Fitting a nanobody to a phage XkdN-like protein

A tyrosine on one helix of the phage XkdN-like protein, from Bacillota, lies where the second and third binding loops of a designed nanobody, CDR2 and CDR3, meet. That protein is our target. Every structure and binding effect here is inferred by computation, not observed in an experiment.

The target sequence: METPTITLKGKTYTAPPPKVKLWREVTKFKDKFGDKEQGDEEALSEMERLIAAAFNHPEITAEAIEEELDLDEFVPLFYQIASWVAEAVSRKMTELPK

The starting nanobody: QVQLVETGGGLVQPGGSLRLSCTASGFSVDDFLMNWVRQAPGKGLEWLSRISFIRGAIKYADSVKGRFTISRDNAKNTLYLQMNSLQPDDTAVYFCARSPYPSPDELDAIDSWGQGTQVTVSS

Predicted structure:
Amino acid sequence: METPTITLKGKTYTAPPPKVKLWREVTKFKDKFGDKEQGDEEALSEMERLIAAAFNHPEITAEAIEEELDLDEFVPLFYQIASWVAEAVSRKMTELPK
Amino acid sequence: QVQLVETGGGLVQPGGSLRLSCTASGFSVDDFLMNWVRQAPGKGLEWLSRISFIRGAIKYADSVKGRFTISRDNAKNTLYLQMNSLQPDDTAVYFCARSPYPSPDELDAIDSWGQGTQVTVSS
Repeated sequence: METPTITLKGKTYTAPPPKVKLWREVTKFKDKFGDKEQGDEEALSEMERLIAAAFNHPEITAEAIEEELDLDEFVPLFYQIASWVAEAVSRKMTELPK
Repeated sequence: QVQLVETGGGLVQPGGSLRLSCTASGFSVDDFLMNWVRQAPGKGLEWLSRISFIRGAIKYADSVKGRFTISRDNAKNTLYLQMNSLQPDDTAVYFCARSPYPSPDELDAIDSWGQGTQVTVSS
């Protein structure tokens, strides 16, 4: 699965390997905002924060994402991050003792 | 290792029903967008349906809306397609596929495919 990238102001950044905190926060997001219709604005704000957390870079903030990232790129990027983190954890669990 | 295995295809009469299953291994069906796609003889791929794991749960192509129902069982790590009111032009190889993110062209985001299962609707 491809590592997420983000392009802001003409610069492209690659997400570092995900940490346990990111997986936990994405899991909490899915539990709170999953297939529910409520909290659309709160969900979007949290998505911005989680994307910023995934890249862990001073120039990649929720504010920069809100101002610079195209809407057509925003939602797919969040889905990609969520799947990417989940796959990383799933791969580790498959490597546990048989 | 990501694997998708479709079962449940076969021969069915027009107006009949059939349920396809897709068992996933190497990942959880609750962590990806899951898709059904078909290819009729001599034609290109036709995306049919997607079930989401984040907001916007289920989407269908107009050609199957109201007749086909996508679902999943997370405990069995299995995706389903219930097909009702089948017609001869539903004859195709049916593929289970996963995608990590939505795309305007649903096929573009698919990163893993099953081998497919044949569905034949006799005229």

Residues are numbered sequentially along each chain, not by an antibody scheme. The tyrosine is the target's Tyr79, surrounded by the binder's Leu33, Phe53, Ile54 and Pro102. Elsewhere, binder Asp31 forms a salt bridge with target Lys30, as does binder Arg98 with target Glu87. Each trial modifies the best design so far, called the reference, and is compared with it.

Trial 1 makes the I54L/L107I variant, which is predicted to associate with the target more readily than the starting design. Binder Leu54 keeps isoleucine's contacts with target Phe78 and Tyr79 but trades Phe29 for Lys30 and Ala82. Binder Asp30 gains a salt bridge to target Lys30, while binder Arg55 loses a hydrogen bond to the target's Lys36 backbone. Position 107 makes no lasting contact, so the repacking at 54 is the likelier cause, though neither substitution is tested alone. Both enter the reference.

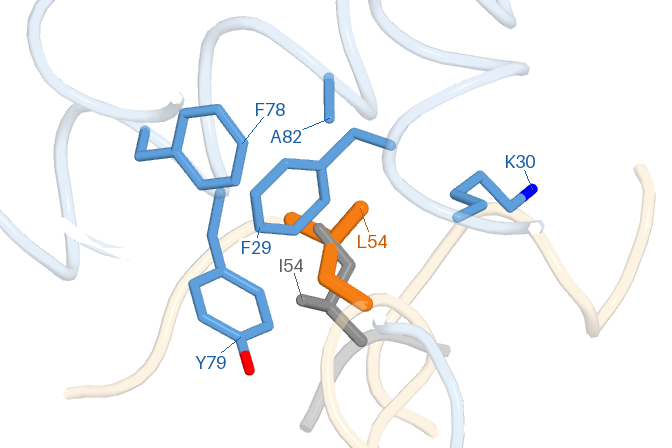
I54L beside target Phe29, Lys30, Phe78, Tyr79 and Ala82, with the old side chain gray, the new one orange and target residues blue. Throughout, dashed lines are the polar contacts of just the one model drawn; the text counts only contacts that most of the models share.

In trial 2, L54Y/R98G brings a large predicted loss of affinity. The variant cannot be placed reliably on the target, so only the old contacts offer clues. Glycine removes the salt bridge to target Glu87, and tyrosine may be too bulky for the space beside target Phe78.

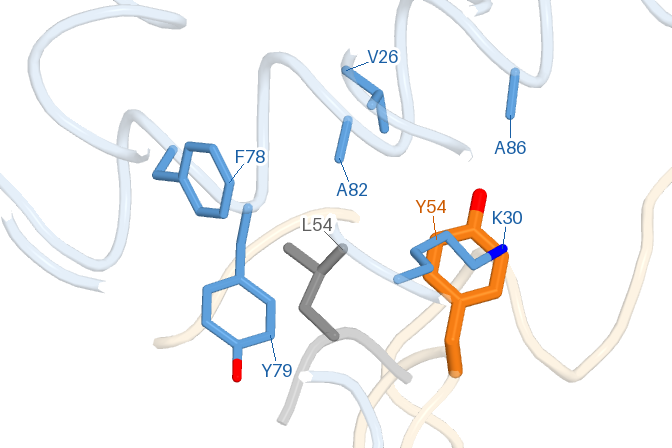
L54Y, overlaid on the reference pose, near target Lys30, Phe78, Tyr79 and Ala82.

Trial 3's D30N/F32L/R55K variant is expected to bind worse. Binder Asn30 lacks the charge to pair with target Lys30 and only grazes it, while the smaller Leu32 keeps target Ser83 but loses Met1. Binder Lys55 turns from target Phe29 and Gln38 to Gly34 and a salt bridge with Asp35. Binder Phe53 gains packing as Leu54 sheds it, and the rearrangement apparently fails to repay the losses.

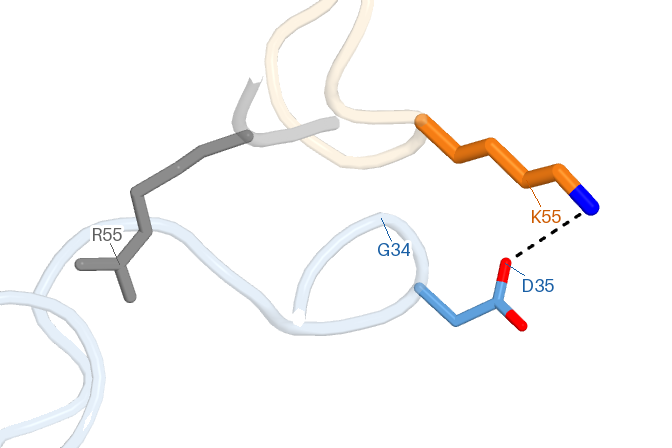
R55K near target Gly34 and Asp35, with the old binder overlaid on the new pose.

With Y101W/P102F in trial 4, computed affinity sinks far below the reference. The original pair rests against target Pro76, Tyr79 and Gln80, and the variant has no dependable bound structure. Larger rings may crowd this helix, and removing proline may loosen CDR3.

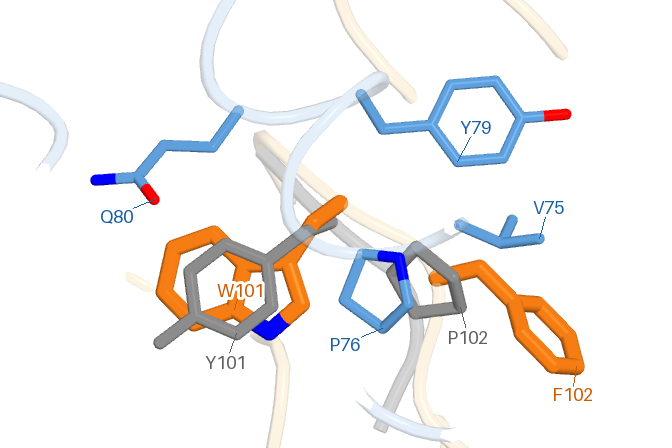
Y101W/P102F beside target Val75, Pro76, Tyr79 and Gln80.

Trial 5 gives S28T/Y101D/A109S, which is modelled as associating far less readily. Binder positions 28 and 109 have no stable hold on the target before or after. Asp101 still meets target Pro76 but no longer reaches Gln80, suggesting that a short, charged side chain poorly replaces a broad ring.

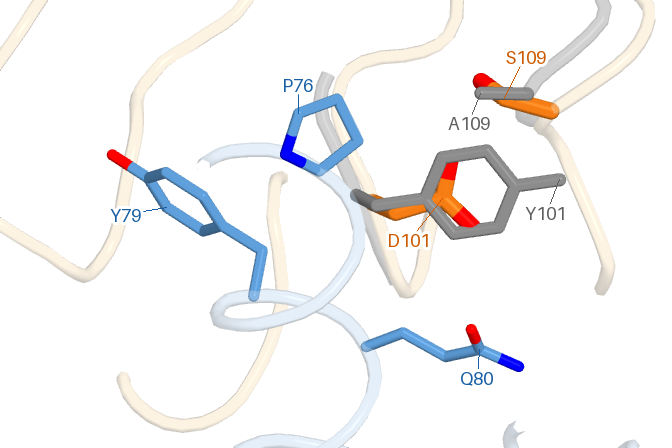
Y101D/A109S with target Pro76, Tyr79 and Gln80.

As a result of L33Q/R98K in trial 6, much predicted affinity is lost, and no clear binding arrangement emerges. Glutamine puts a polar group where leucine lay against target Tyr79. Lysine keeps arginine's charge but may lack the reach or geometry to pair with target Glu87.

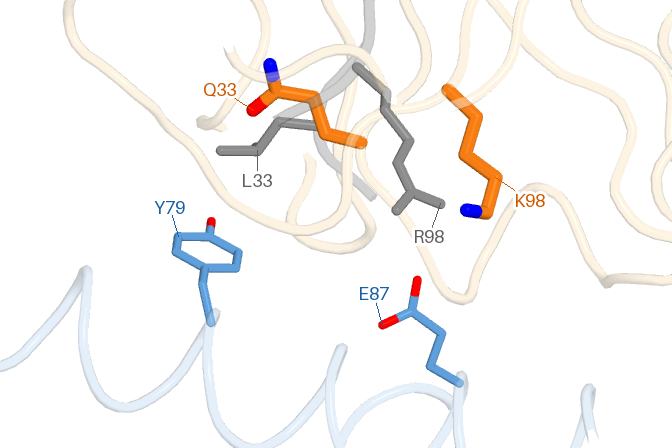
L33Q/R98K with target Tyr79 and Glu87.

The R55F/P102R variant of trial 7 is predicted to bind far worse. Its position on the target is uncertain. Phenylalanine's side chain cannot reproduce arginine's hydrogen bond to the target's Gln38 backbone, and binder Arg102 brings a long, charged chain where proline fitted against target Pro76 and Tyr79. Either could be responsible.

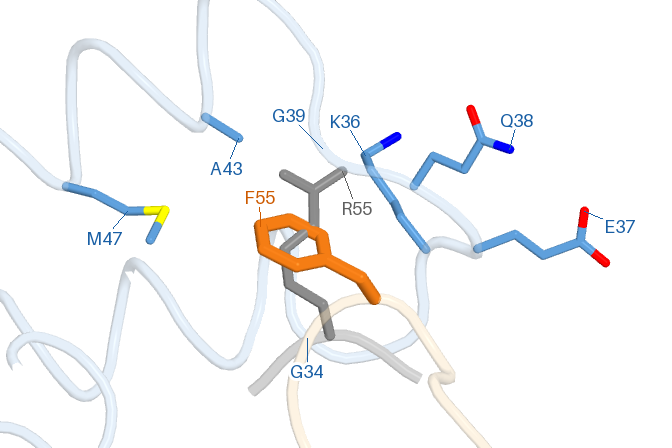
R55F near target Gly34, Lys36, Gln38, Ala43 and Met47.

In trial 8, the L54I/R55Y/G56H variant's modelled affinity rises above the reference. Binder Ile54 recovers its original contacts. Tyr55 lays its ring against target Phe29, Gln38 and Gly39, and His56 supplies a side chain, which glycine lacked, to touch target Gly34 and hydrogen bond to its backbone. Fuller coverage of this target loop plausibly helps, although the credit cannot be divided. This variant becomes the reference.

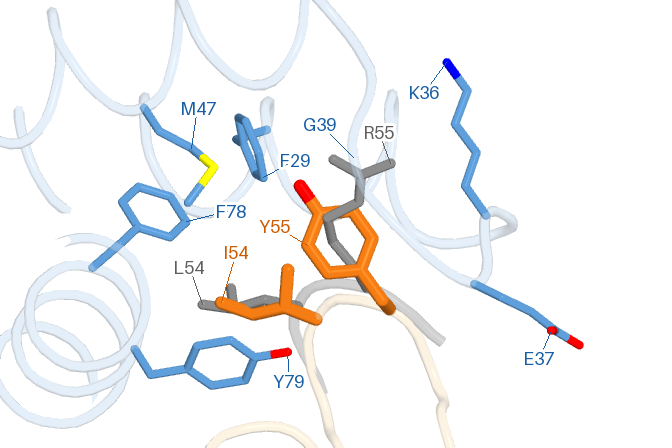
L54I/R55Y among target Phe29, Lys36, Gly39, Met47, Phe78 and Tyr79.

Trial 9 makes D31L/F32W/H56Y, which is expected to associate far less readily. Binder Leu31 forfeits the salt bridge to target Lys30, and Trp32 retains target Met1 but leaves Ser83 and Glu87. Binder Tyr56 shifts from target Gly34 to Glu37, Gln38 and Gly39. The new loop contacts seem unable to offset the disruption of CDR1.

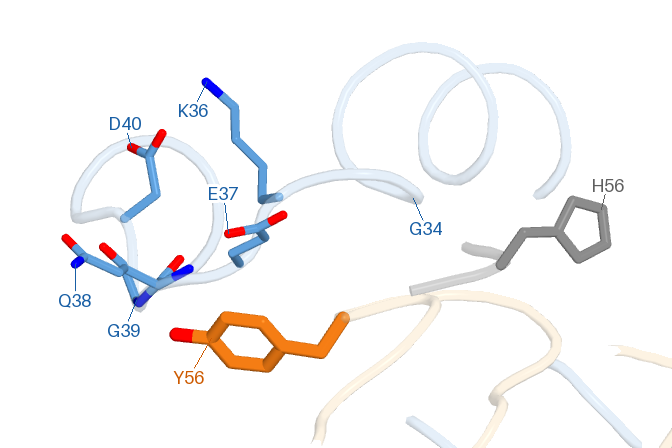
H56Y near target Gly34, Glu37, Gln38 and Gly39, with the old binder overlaid on the new pose.

Trial 10's D31E/L33F causes a steep loss of computed affinity and leaves no trustworthy complex to inspect. Both substitutions preserve chemical character while adding size, so the fit against target Lys30, Tyr79 or both may have little room to spare.

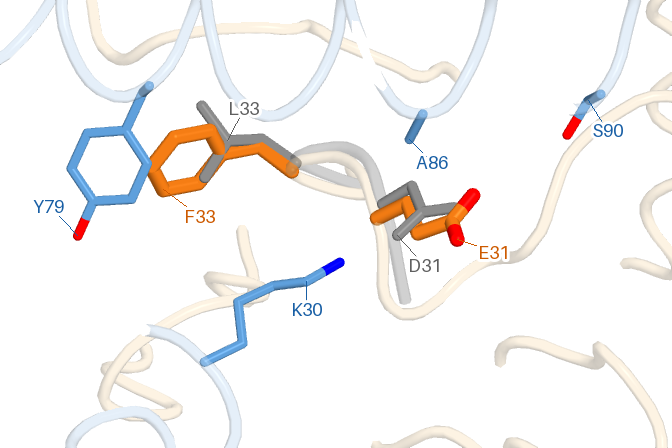
D31E/L33F with target Lys30, Tyr79, Ala86 and Ser90.

In trial 11, I54L/Y55K/Y101D is predicted to bind much worse, with no settled placement. Binder Leu54 belonged to an earlier reference, which directs suspicion toward the rings lost at 55, beside target Gln38, and at 101, beside target Gln80.

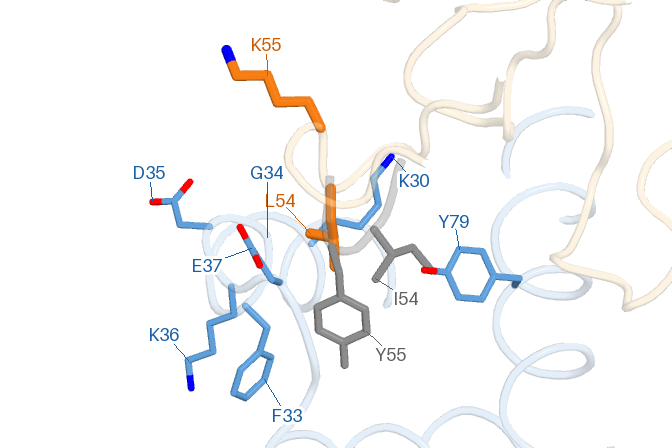
I54L/Y55K, overlaid on the reference pose, near target Lys30, Phe33, Asp35 and Tyr79.

With H56W/R98H in trial 12, expected affinity falls far below the reference, and the new contacts cannot be read reliably. Histidine is short and mostly neutral, so it probably cannot maintain the salt bridge to target Glu87. Tryptophan may also fit poorly beside target Gly34.

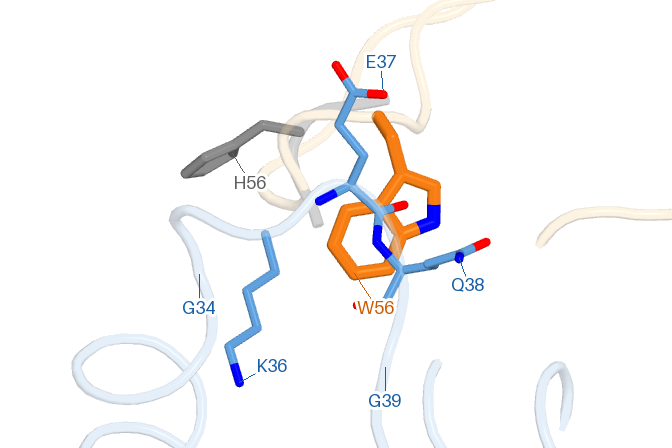
H56W, overlaid on the reference pose, near target Gly34, Lys36, Glu37 and Gln38.

Trial 13 gives Y55Q/Y101H, predicted to associate about as readily as the reference. Binder Gln55 keeps target Gln38 while releasing Phe29 and Gly39. His101 touches both target Pro76 and Gln80, unlike aspartate, suggesting that a smaller ring can serve here. The reference stays unchanged.

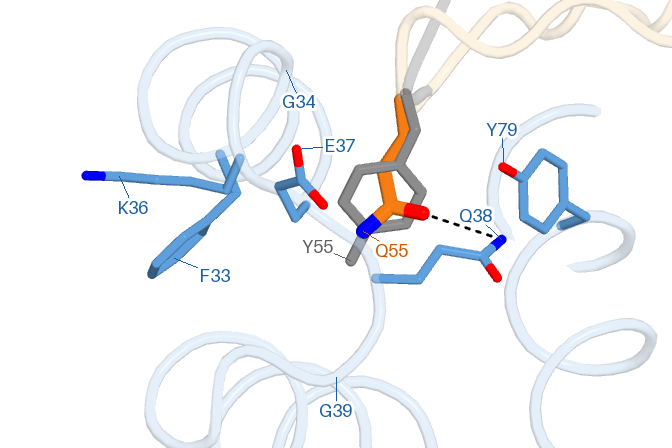
Y55Q near target Phe33, Gln38, Gly39 and Tyr79.

As a result of F53L/Y55E in trial 14, modelled affinity drops sharply, and the binder finds no definite seat. Leucine removes a ring that lay on target Tyr79 and Ala82. Glutamate removes another and may be repelled by the target's acidic loop around Asp35 and Glu37.

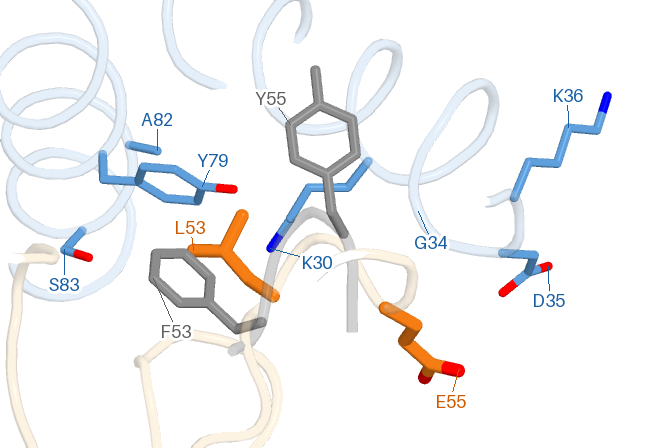
F53L/Y55E with target Lys30, Asp35, Lys36, Tyr79 and Ala82.

Trial 15's G26Q/P102M variant is computed to bind far worse. Binder Gln26 loses glycine's backbone hydrogen bond to target Ser90. Met102 preserves proline's partners, but binder Tyr101 slips off target Pro76, and binder Asp111 comes close to the similarly charged target Glu87. Glycine and proline both shape backbones, so altered loop geometry is a plausible cause.

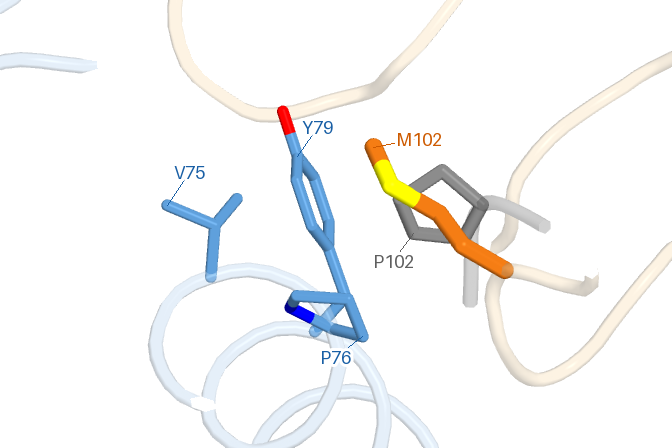
P102M beside target Val75, Pro76 and Tyr79.

In trial 16, the A57L/I107L variant's predicted affinity climbs above the reference. Binder Leu57 reaches target Gln38, where alanine made no lasting contact. Tyr55 gains packing against target Met47 and a backbone hydrogen bond to target Tyr79, while binder Ser52 exchanges its hydrogen bond to that tyrosine for packing. Position 107 still has no steady partner, making Leu57 the likelier contributor. Both substitutions are carried forward.

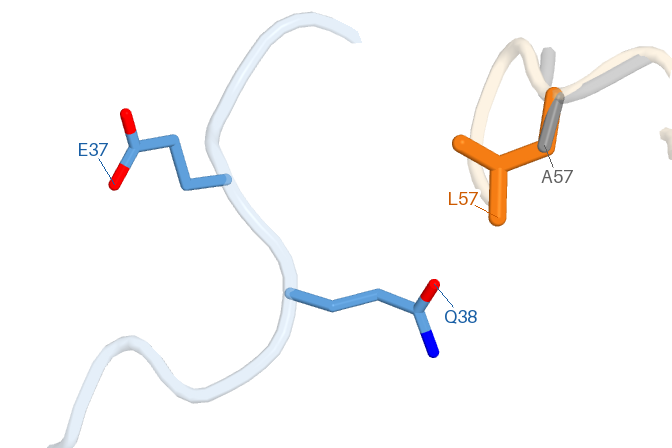
A57L beside target Glu37 and Gln38.

Trial 17 makes L33Y/Y55E, which is expected to associate far less readily and yields no convincing bound structure. Tyrosine at binder position 33 may crowd target Tyr79, while glutamate would put a charge where a ring met target Lys36, Gln38 and Met47.

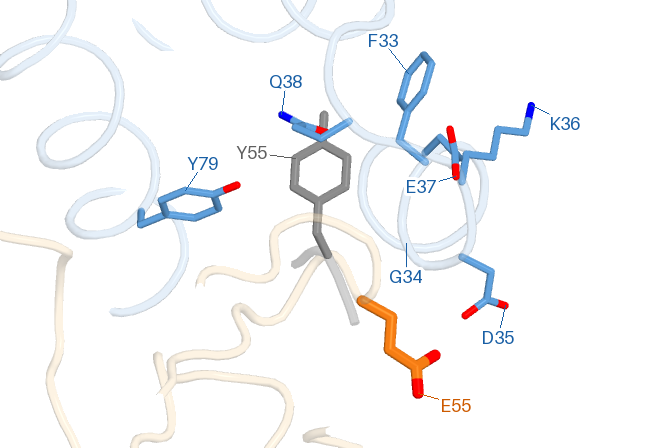
Y55E near target Asp35, Lys36, Glu37, Gln38 and Tyr79.

The best design is the one from trial 16, predicted to bind far better than the start and with a confidently modelled interface. Because positions 54 and 107 have reverted, its net change is R55Y/G56H/A57L.

The final sequence: QVQLVETGGGLVQPGGSLRLSCTASGFSVDDFLMNWVRQAPGKGLEWLSRISFIYHLIKYADSVKGRFTISRDNAKNTLYLQMNSLQPDDTAVYFCARSPYPSPDELDAIDSWGQGTQVTVSS

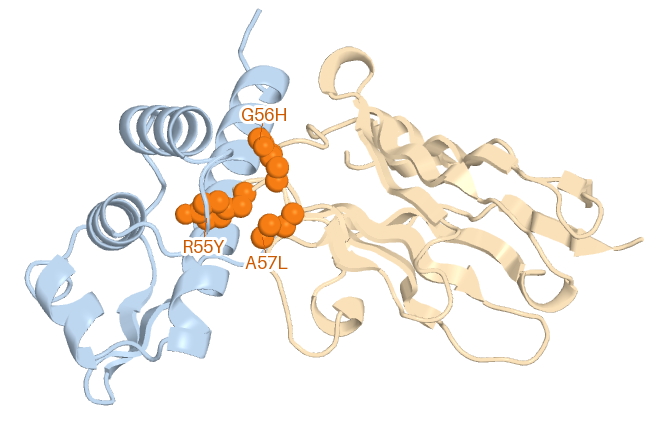
The final complex, with the target pale blue, the binder pale orange and side chains that differ from the start as orange spheres.

The predictions favor a closely fitted hydrophobic collar around target Tyr79: binder Leu33, Phe53, isoleucine or leucine at 54, and Pro102, with a modest ring such as tyrosine or histidine next door at 101. They also favor charge pairs on its flanks, with binder Asp30 and Asp31 facing target Lys30 and binder Arg98 facing target Glu87, alongside the packing of binder Phe32. The room for improvement appears to lie along the target loop from Gly34 to Gln38, met by tyrosine at binder position 55, a hydrogen-bonding histidine at 56 and leucine at 57.

Since substitutions always come in groups, the cautions are inferences. The predictions argue against enlarging the residues at binder positions 33, 54 and 102, placing acids at 55 or 101, and replacing the binder's salt bridge partners, even with side chains of the same charge.